The target was a cupin domain-containing protein.

Target sequence: MQIISGRSGAPSITATGTFTGQVFQDPVLGGRDDVKINTVIFTPCSRTYWHHHENGQLLQVFRGKGFVCGADGVPRVIAEGDTVWIEPGERHWHGGTAETLLGHTAITLGGTEWLEEVSEEEHAEAARVNGLAGDTAVSSPASSPAGA

Starting minibinder sequence: SKKYAKLVRRFQKAVMEYLKENNILPSDLNKEEAKKIFEKVVEKSGFSKEEIKLLYKYQLQQFLETVEILHRRRR

Modelled complex:
């Protein structure tokens, strides 16, 4: 049995390399091959790359609002009090909305494989399909420099 | 939209640069200190009047909440 104090941790780590935007992590449980526990704070617009976990992942949202998008490619809103179970091998991403932070505990089972970055376009689409008009309501349509 | 997302990213970068330059950890800030830092960064980082309004409307509360979460977990 291991007891980990919520007050004895090192300062939050700035997550880099496989995250977009400013993301903070607090290690909770590590040094094991079977389970890793982190507390993760996504600032607005920040998010993970696409990734998957060998034996799945549990997210428990304790603050704010964000997106999660799993294997079906449909981004969904998650908010404070929600629990997300991500299946073994299921590719997914998660992060904050353009207006809100997302804070969750992440319980990761087995190894992690990081995939491609989630583009600005994918993140904006997540807001649009979920009816989050704040991002679209505050912007001018002239933001794209090149038409395609 | 891309315009607002770009503004948020510019703001986040400016804040983190300010904290780094002043050797400040976000986890060491209280809400009052965080608000003063927010205001200072917004005023000195070249944002337009419209951009400043958007940052106060959508980002001030989020910044204060981020600092609060990090502060509680540090202690």
């Amino acid at each position: 049995m291991q007891i980990i104090s919520g007050r004895s941790g090192a300062p939050s780590i700035t997550a880099t390399g496989t995250f977009t935007g400013q993301v903070f992590q607090d290690p909770v449980l590590g040094g094991r091959d079977d389970v890793k526990i982190n507390t993760v704070i996504f600032t607005p617009c920040s998010r993970t790359y696409w990734h998957h976990h060998e034996n799945g992942q549990l997210l428990q949202v304790f603050r704010g609002k964000g997106f999660v998008c799993g294997a079906d490619g449909v981004p969904r809103v998650i908010a404070e009090g929600d629990t997300v179970w991500i299946e073994p091998g299921e590719r997914h991403w998660h992060g904050g909305t353009a207006e809100t932070l997302l804070g969750h505990t992440a319980i990761t089972l087995g190894g992690t494989e990081w995939l491609e970055e989630v583009s600005e376009e994918e993140h904006a689409e997540a807001a649009r399909v979920n009816g989050l008009a704040g991002d679209t309501a505050v912007s001018s349509p002239a933001s794209s420099p090149a038409g395609a | 939209s891309k315009k607002y997302a770009k503004l948020v990213r510019r703001f986040q970068k400016a804040v983190m640069e300010y904290l780094k330059e002043n050797n400040i950890l976000p986890s060491d800030l209280n809400k009052e200190e965080a608000k003063k830092i927010f205001e200072k960064v917004v005023e000195k980082s070249g944002f337009s009047k419209e951009e400043i309004k958007l940052l106060y409307k959508y980002q001030l509360q989020q910044f204060l909440e981020t600092v609060e979460i990090l502060h509680r977990r540090r202690r």

All structures and binding effects described here were predicted by computation, and none was measured experimentally.

## Round 1: Ala5→Ser/Thr66→Val

Binder Ala5, in helix 1, grazed target Cys45, while Thr66, in helix 3, rested against target Phe24. Ala5→Ser/Thr66→Val ranked higher and became the template, the design on which further substitutions were made. Val66 kept the Phe24 contact and added target Ile41, Thr43 and Leu101. Exchanging a hydroxyl for a methyl group probably suited this largely nonpolar patch. Ser5 made only glancing contacts, but its contribution was not tested separately.

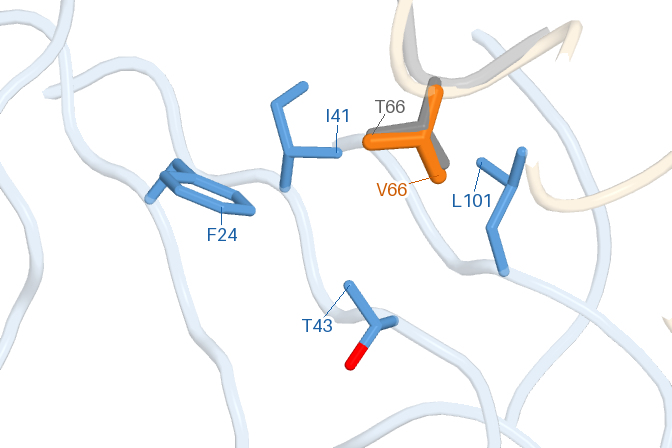
Thr66→Val, with the old side chain in gray, the new one in orange, and target Phe24, Ile41, Thr43 and Leu101 in blue. The close-ups each come from a single predicted structure, whose polar contacts are dashed; the text follows the consensus of the predictions, so the two can differ.

## Round 2: Pro26→Val/Ser27→Glu

In a binder loop, Pro26 lay against target Phe24 and Ser27 brushed target Pro11. Pro26→Val/Ser27→Glu ranked about level with the template and was not kept. Val26 still met Phe24, and Glu27 leaned on Pro11 and hydrogen-bonded to the backbone of target Ser12. Binder Leu25 lost its packing with Pro11, perhaps offsetting these gains.

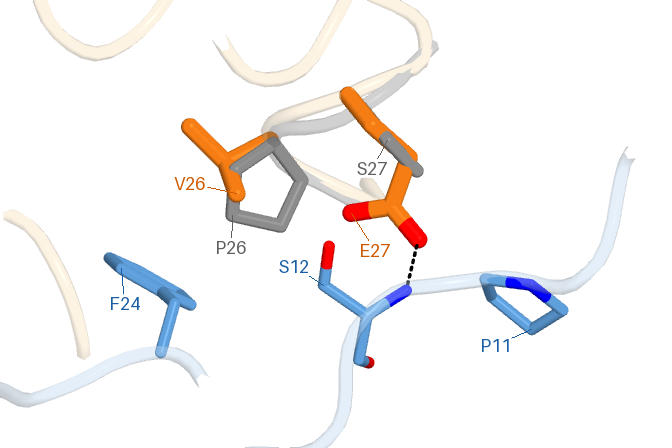
Pro26→Val/Ser27→Glu beside target Pro11, Ser12 and Phe24.

## Round 3: Leu25→Gly/Ser27→Gly

Leu25→Gly/Ser27→Gly removed two loop side chains that touched target Pro11, the serine only lightly. The ranking hardly moved, and the template stayed. Neither glycine made a lasting contact, although binder Pro26 now reached target Ser12. The two side chains therefore seemed dispensable.

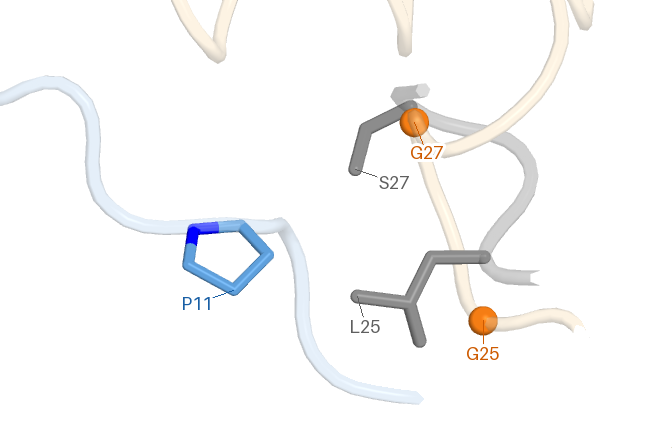
Leu25→Gly/Ser27→Gly near target Pro11.

## Round 4: Arg9→Met/Arg75→Gln

Arg9 in binder helix 1 contacted target Cys45 and formed a salt bridge with Glu120, but also lay near the target's positive Arg47. The binder's terminal Arg75 grazed target Arg7. Arg9→Met/Arg75→Gln was superior by the score and was carried forward. Met9 fitted against target Gly21 and Cys45, while binder Lys6 came to rest on Glu120. Relief of the repulsion from Arg47 may have outweighed the lost salt bridge, though neither substitution was tried alone.

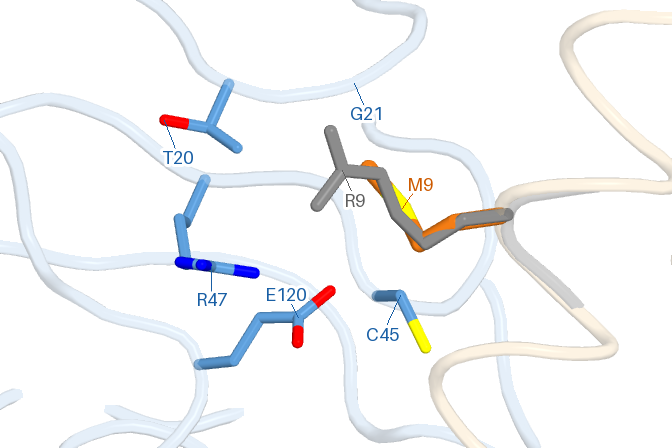
Arg9→Met among target Gly21, Cys45, Arg47 and Glu120.

## Round 5: Gln12→Asn/Leu25→Gln

Gln12 in binder helix 1 met target Thr43, and loop residue Leu25 met target Pro11. Gln12→Asn/Leu25→Gln was expected neither to help nor to hurt, and was set aside. The shorter Asn12 hydrogen-bonded to the backbone of target Pro44, while Gln25 only skimmed Pro11. The new bond may have balanced the reduced packing.

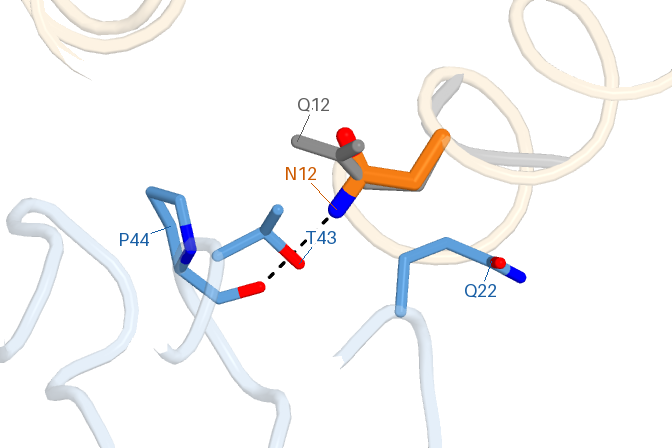
Gln12→Asn beside target Gln22, Thr43 and Pro44.

## Round 6: Lys6→Met/Glu50→Trp

Lys6→Met/Glu50→Trp replaced a helix 1 residue lying against target Glu120 and a helix 3 residue with no regular partner. The variant ranked much like the template, which was retained. Trp50 reached target Val138 and Ser139, but Met6 let go of Glu120, so a gain at one site possibly cancelled a loss at the other.

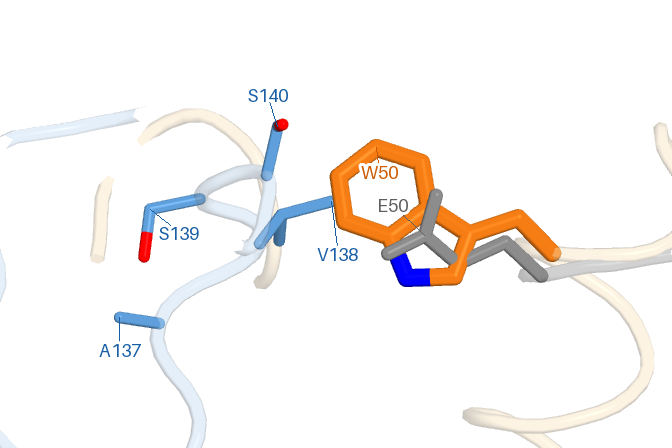
Glu50→Trp alongside target Ala137, Val138, Ser139 and Ser140.

## Round 7: Leu54→Gln/Glu68→Trp

In binder helix 3, Leu54 had no persistent target contact and Glu68 just reached target Arg63. Leu54→Gln/Glu68→Trp was equivalent by the score and was not adopted. Neither new side chain engaged the target, suggesting that both positions lay outside the working interface.

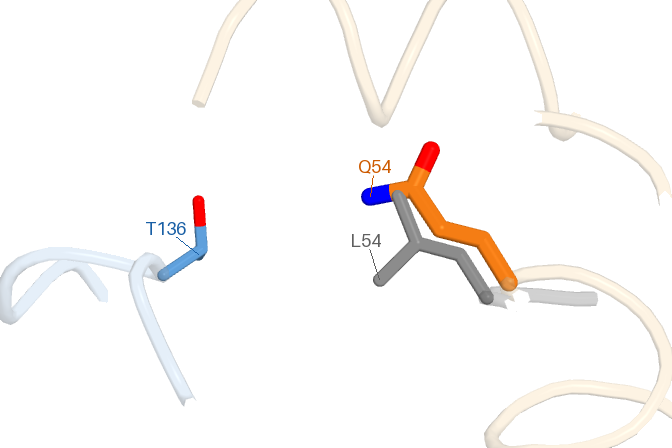
Leu54→Gln shown with target Thr136.

## Round 8: Leu54→Ser/Gln59→Lys/Val66→Asp/Leu70→Thr

Leu54→Ser/Gln59→Lys/Val66→Asp/Leu70→Thr altered binder helix 3. Leu54 was unengaged, whereas Gln59 contacted target Pro44 and hydrogen-bonded to the backbone of Ala98. Val66 occupied the target's nonpolar patch, sharing Phe24 with binder Leu70.

The variant ranked far lower and was discarded. It could not be placed reliably on the target, so no new contacts could be assigned. Burying a charged aspartate among nonpolar residues was a plausible cause, but the other substitutions could also have contributed.

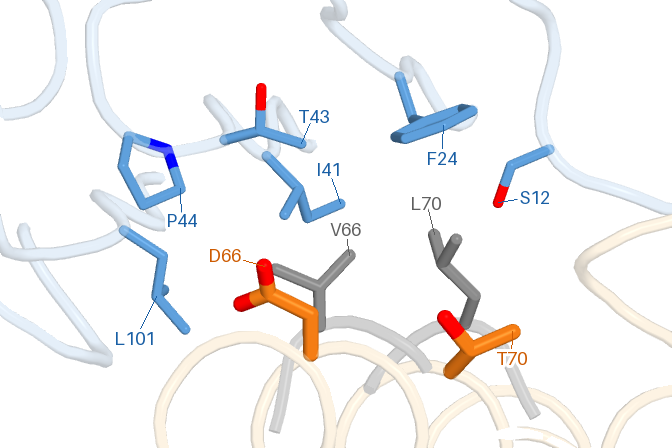
Val66→Asp/Leu70→Thr, with the variant overlaid on the template's pose, near target Phe24, Ile41, Thr43 and Leu101.

## Round 9: Tyr4→Phe/Gln62→Glu/Glu65→Ala/Leu70→Pro

Tyr4 in binder helix 1 lay against target Ala98 and Glu99. In helix 3, Gln62 contacted target Pro44, Glu99 and Thr100 and hydrogen-bonded to the Leu101 backbone. Binder Glu65 also touched Leu101, and Leu70 met target Phe24.

Tyr4→Phe/Gln62→Glu/Glu65→Ala/Leu70→Pro was predicted to destabilize the complex greatly and was rejected. Glu62 kept its hydrogen bond but lost Pro44 and Glu99, Phe4 kept only Ala98, Ala65 made faint contacts, and Pro70 disengaged. Proline may have distorted the helix, and Glu62 may have been repelled by target Glu99.

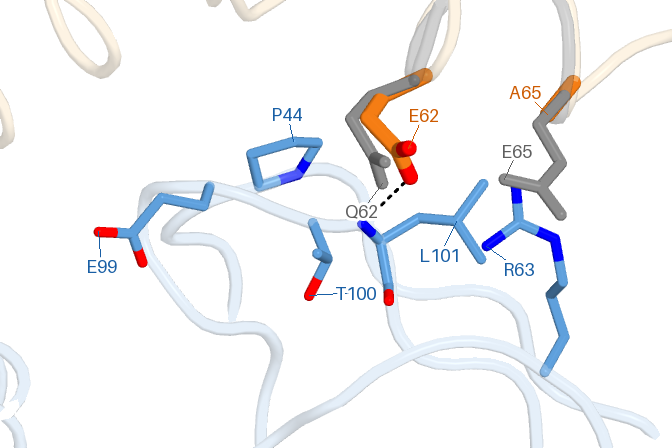
Gln62→Glu/Glu65→Ala with target Pro44, Arg63, Glu99, Thr100 and Leu101.

## Round 10: Lys2→Leu/Tyr4→Phe/Lys6→Arg/Glu65→Ala

In binder helix 1, Lys2 brushed target Glu121 and Ala124, Tyr4 met target Ala98 and Glu99, and Lys6 met target Glu120. Glu65 in helix 3 touched target Leu101. Lys2→Leu/Tyr4→Phe/Lys6→Arg/Glu65→Ala was predicted to stabilize the complex and became the template.

Leu2 and Arg6 both settled against Glu120, with Arg6 forming a salt bridge. Phe4 added target Thr136, binder Tyr58 gained Glu99, and Ala65 made only light contact. Better packing and charge pairing probably helped, although no single substitution could be credited. Since Phe4 and Ala65 were tolerated here, Glu62 and Pro70 became the likelier causes of the decline in round 9.

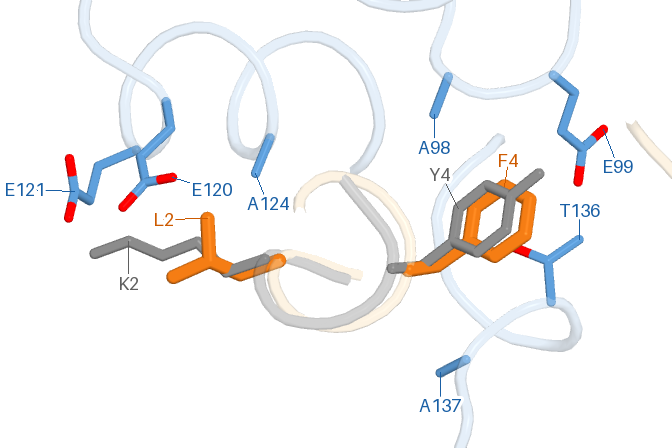
Lys2→Leu/Tyr4→Phe near target Ala98, Glu99, Glu120, Glu121 and Thr136.

## Round 11: Leu2→Lys/Phe4→Arg/Arg6→Glu/Leu54→Glu

Binder Leu2 and Arg6 held target Glu120, Phe4 covered target Ala98, Glu99 and Thr136, and Leu54 remained free. Leu2→Lys/Phe4→Arg/Arg6→Glu/Leu54→Glu was inferior by the score and was dropped. Arg4 formed a salt bridge with Glu99 but lost its other partners, Lys2 only grazed target Glu121, and neither new glutamate engaged. The new ion pair apparently could not repay the lost packing and the charge reversal beside Glu120.

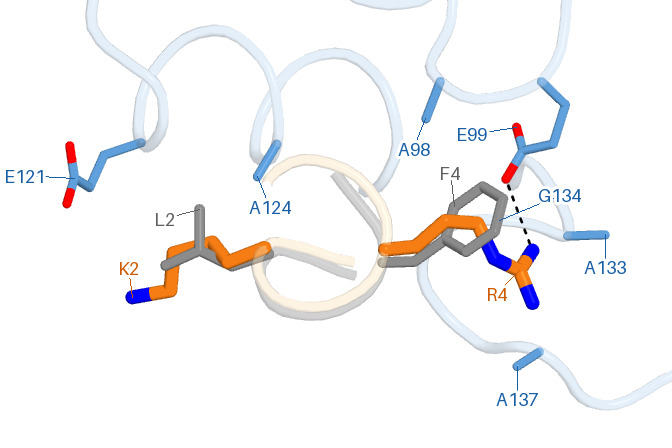
Leu2→Lys/Phe4→Arg near target Ala98, Glu99, Glu121 and Ala124.

## Round 12: Leu2→Glu/Phe4→Tyr/Tyr58→Phe/Leu70→Phe

Binder Phe4 and Tyr58, from helices 1 and 3, shared target Glu99 and Thr136, while Leu2 met target Glu120 and Leu70 met target Phe24. Leu2→Glu/Phe4→Tyr/Tyr58→Phe/Leu70→Phe was expected to hurt severely, so the template stood.

Glu2 sat close to the like-charged target Glu121, Tyr4 preserved the existing contacts, and Phe58 lost Glu99. Phe70 added target Ser12 and Ile41, but binder Met16 and Val66 both lost Phe24. Charge repulsion and crowding of the nonpolar patch were both reasonable explanations. A larger side chain can gain contacts at its neighbors' expense.

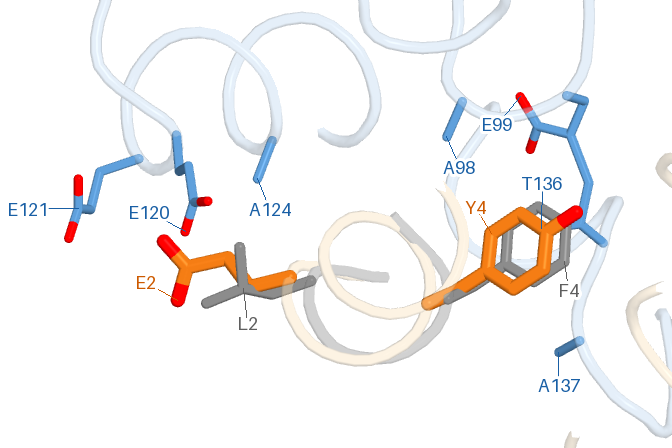
Leu2→Glu/Phe4→Tyr with target Ala98, Glu99, Glu120, Glu121 and Thr136.

## Round 13: Leu2→Met/Val8→Trp/Ile69→Tyr/Arg74→Gln

In binder helix 1, Leu2 touched target Glu120, and Val8 touched target Pro44 and Cys45. In helix 3, Ile69 nestled among target Ile41, Arg63 and Leu101, and Arg74 met target Pro11. Leu2→Met/Val8→Trp/Ile69→Tyr/Arg74→Gln ranked far lower and was not retained.

Met2 added target Glu121, while Gln74 kept only faint contacts. Trp8 hydrogen-bonded to the backbone of target Ala98 but left Pro44, and binder Phe4 lost target Ala98 and Glu99. Tyr69 traded Arg63 and Leu101 for target Phe62. One or both aromatic rings were probably too bulky for sites that had held compact, branched residues.

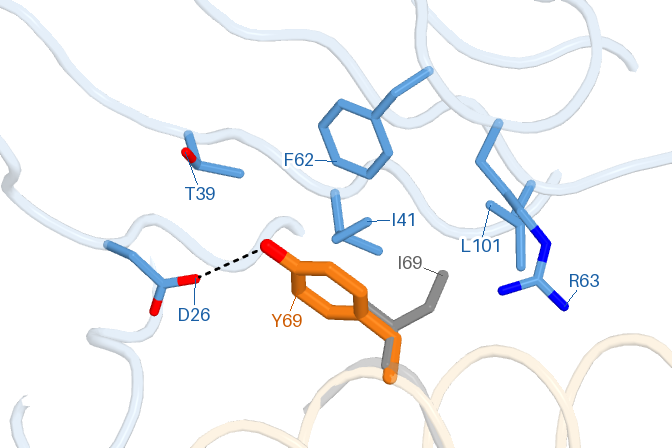
Ile69→Tyr among target Ile41, Phe62, Arg63 and Leu101.

## Round 14: Gln12→Ile/Val66→Ile

Binder Gln12 and Val66 both contacted target Thr43, with Val66 also covering the rest of the nonpolar patch. Gln12→Ile/Val66→Ile left the ranking essentially unchanged and was not carried forward. Ile12 added target Gln22 and Pro44, but Ile66 lost target Ile41 and binder Gln62 lost Pro44. The packing appeared to be redistributed without net benefit.

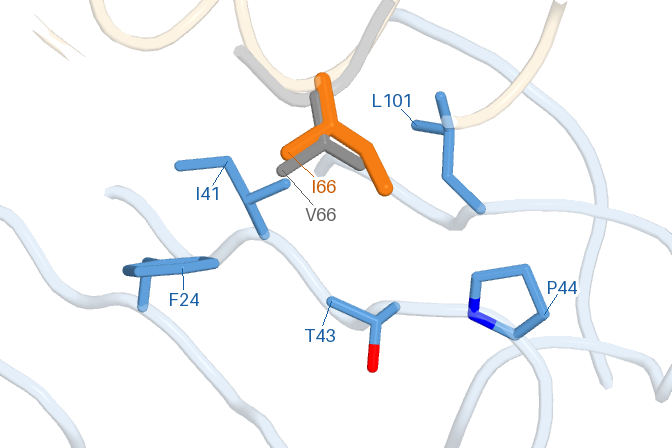
Val66→Ile beside target Phe24, Ile41, Thr43 and Leu101.

## Round 15: Lys3→Tyr/Gln12→Thr

Lys3→Tyr/Gln12→Thr changed an unengaged residue of binder helix 1 and the glutamine resting on target Thr43. The predicted effect was neutral, and the template remained. Tyr3 skimmed target Val138, and Thr12 met target Gln22 instead of Thr43. Together with rounds 5 and 14, this suggested that position 12 accepted varied side chains.

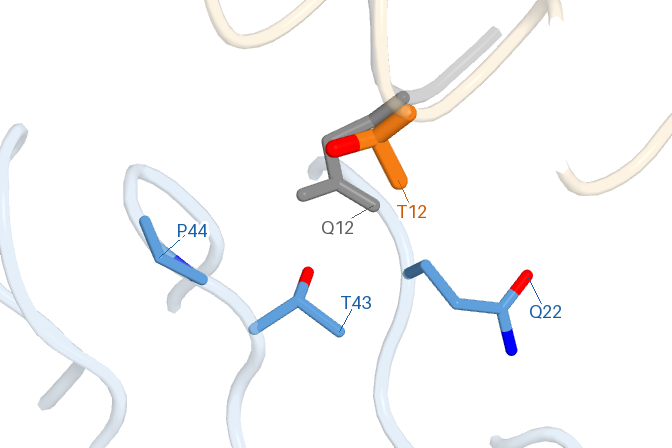
Gln12→Thr near target Gln22, Thr43 and Pro44.

## Round 16: Ser48→Lys/Tyr58→Arg

Ser48, in a binder loop, had no lasting target contact, while Tyr58 lay against target Glu99 and Thr136. Ser48→Lys/Tyr58→Arg was comparable to the template by the score and did not replace it. Lys48 stayed free, and Arg58 formed a salt bridge with Glu99 and touched target Asp135. The ion pair may have roughly compensated for the lost aromatic packing.

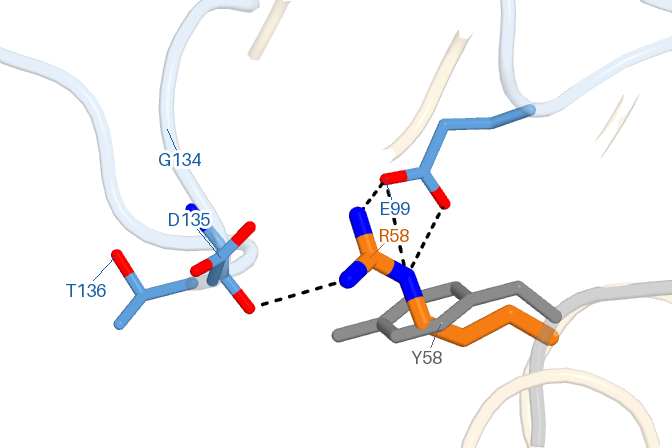
Tyr58→Arg with target Glu99, Asp135 and Thr136.

## The resulting design

The best design was the template from round 10, which ranked far higher than the start and had a confidently predicted interface. It carried Lys2→Leu/Tyr4→Phe/Ala5→Ser/Lys6→Arg/Arg9→Met/Glu65→Ala/Thr66→Val/Arg75→Gln.

Final sequence: SLKFSRLVMRFQKAVMEYLKENNILPSDLNKEEAKKIFEKVVEKSGFSKEEIKLLYKYQLQQFLAVVEILHRRRQ

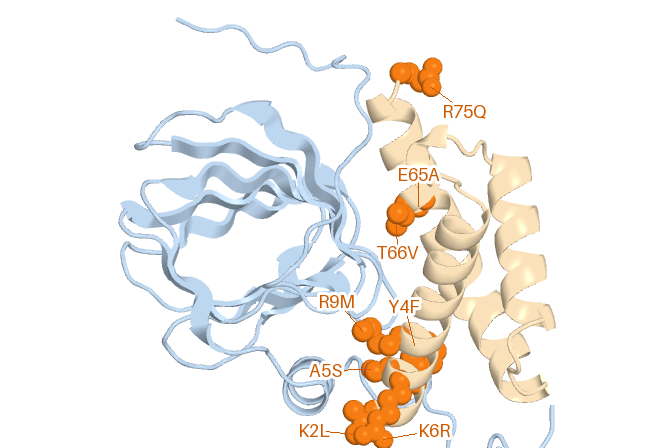
The final complex, with the target in pale blue, the binder in pale orange, and side chains that differ from the start as orange spheres.

On binder helix 3, the predictions favored branched nonpolar residues, Val66, Ile69 and Leu70, over the target patch around Phe24, Ile41 and Leu101. Neutral Gln59 and Gln62 supplied hydrogen bonds to the target backbone, and Arg73, which was never varied, paired with target Asp26.

On helix 1, the favored combination placed Leu2 and a positive Arg6 against target Glu120, an aromatic residue at position 4 over target Ala98 and Glu99, and nonpolar Val8 and Met9 beside target Cys45. Binder positions 12 and 25 to 27 tolerated change without a predicted gain.

The predictions disfavored variants with acidic residues at binder positions 2, 6 or 62, near target glutamates, or at position 66, on the nonpolar patch. They also disfavored those with proline at position 70 or bulky rings at 8, 69 or 70. Each of these features was tried only alongside other substitutions, so its individual cost remained an inference.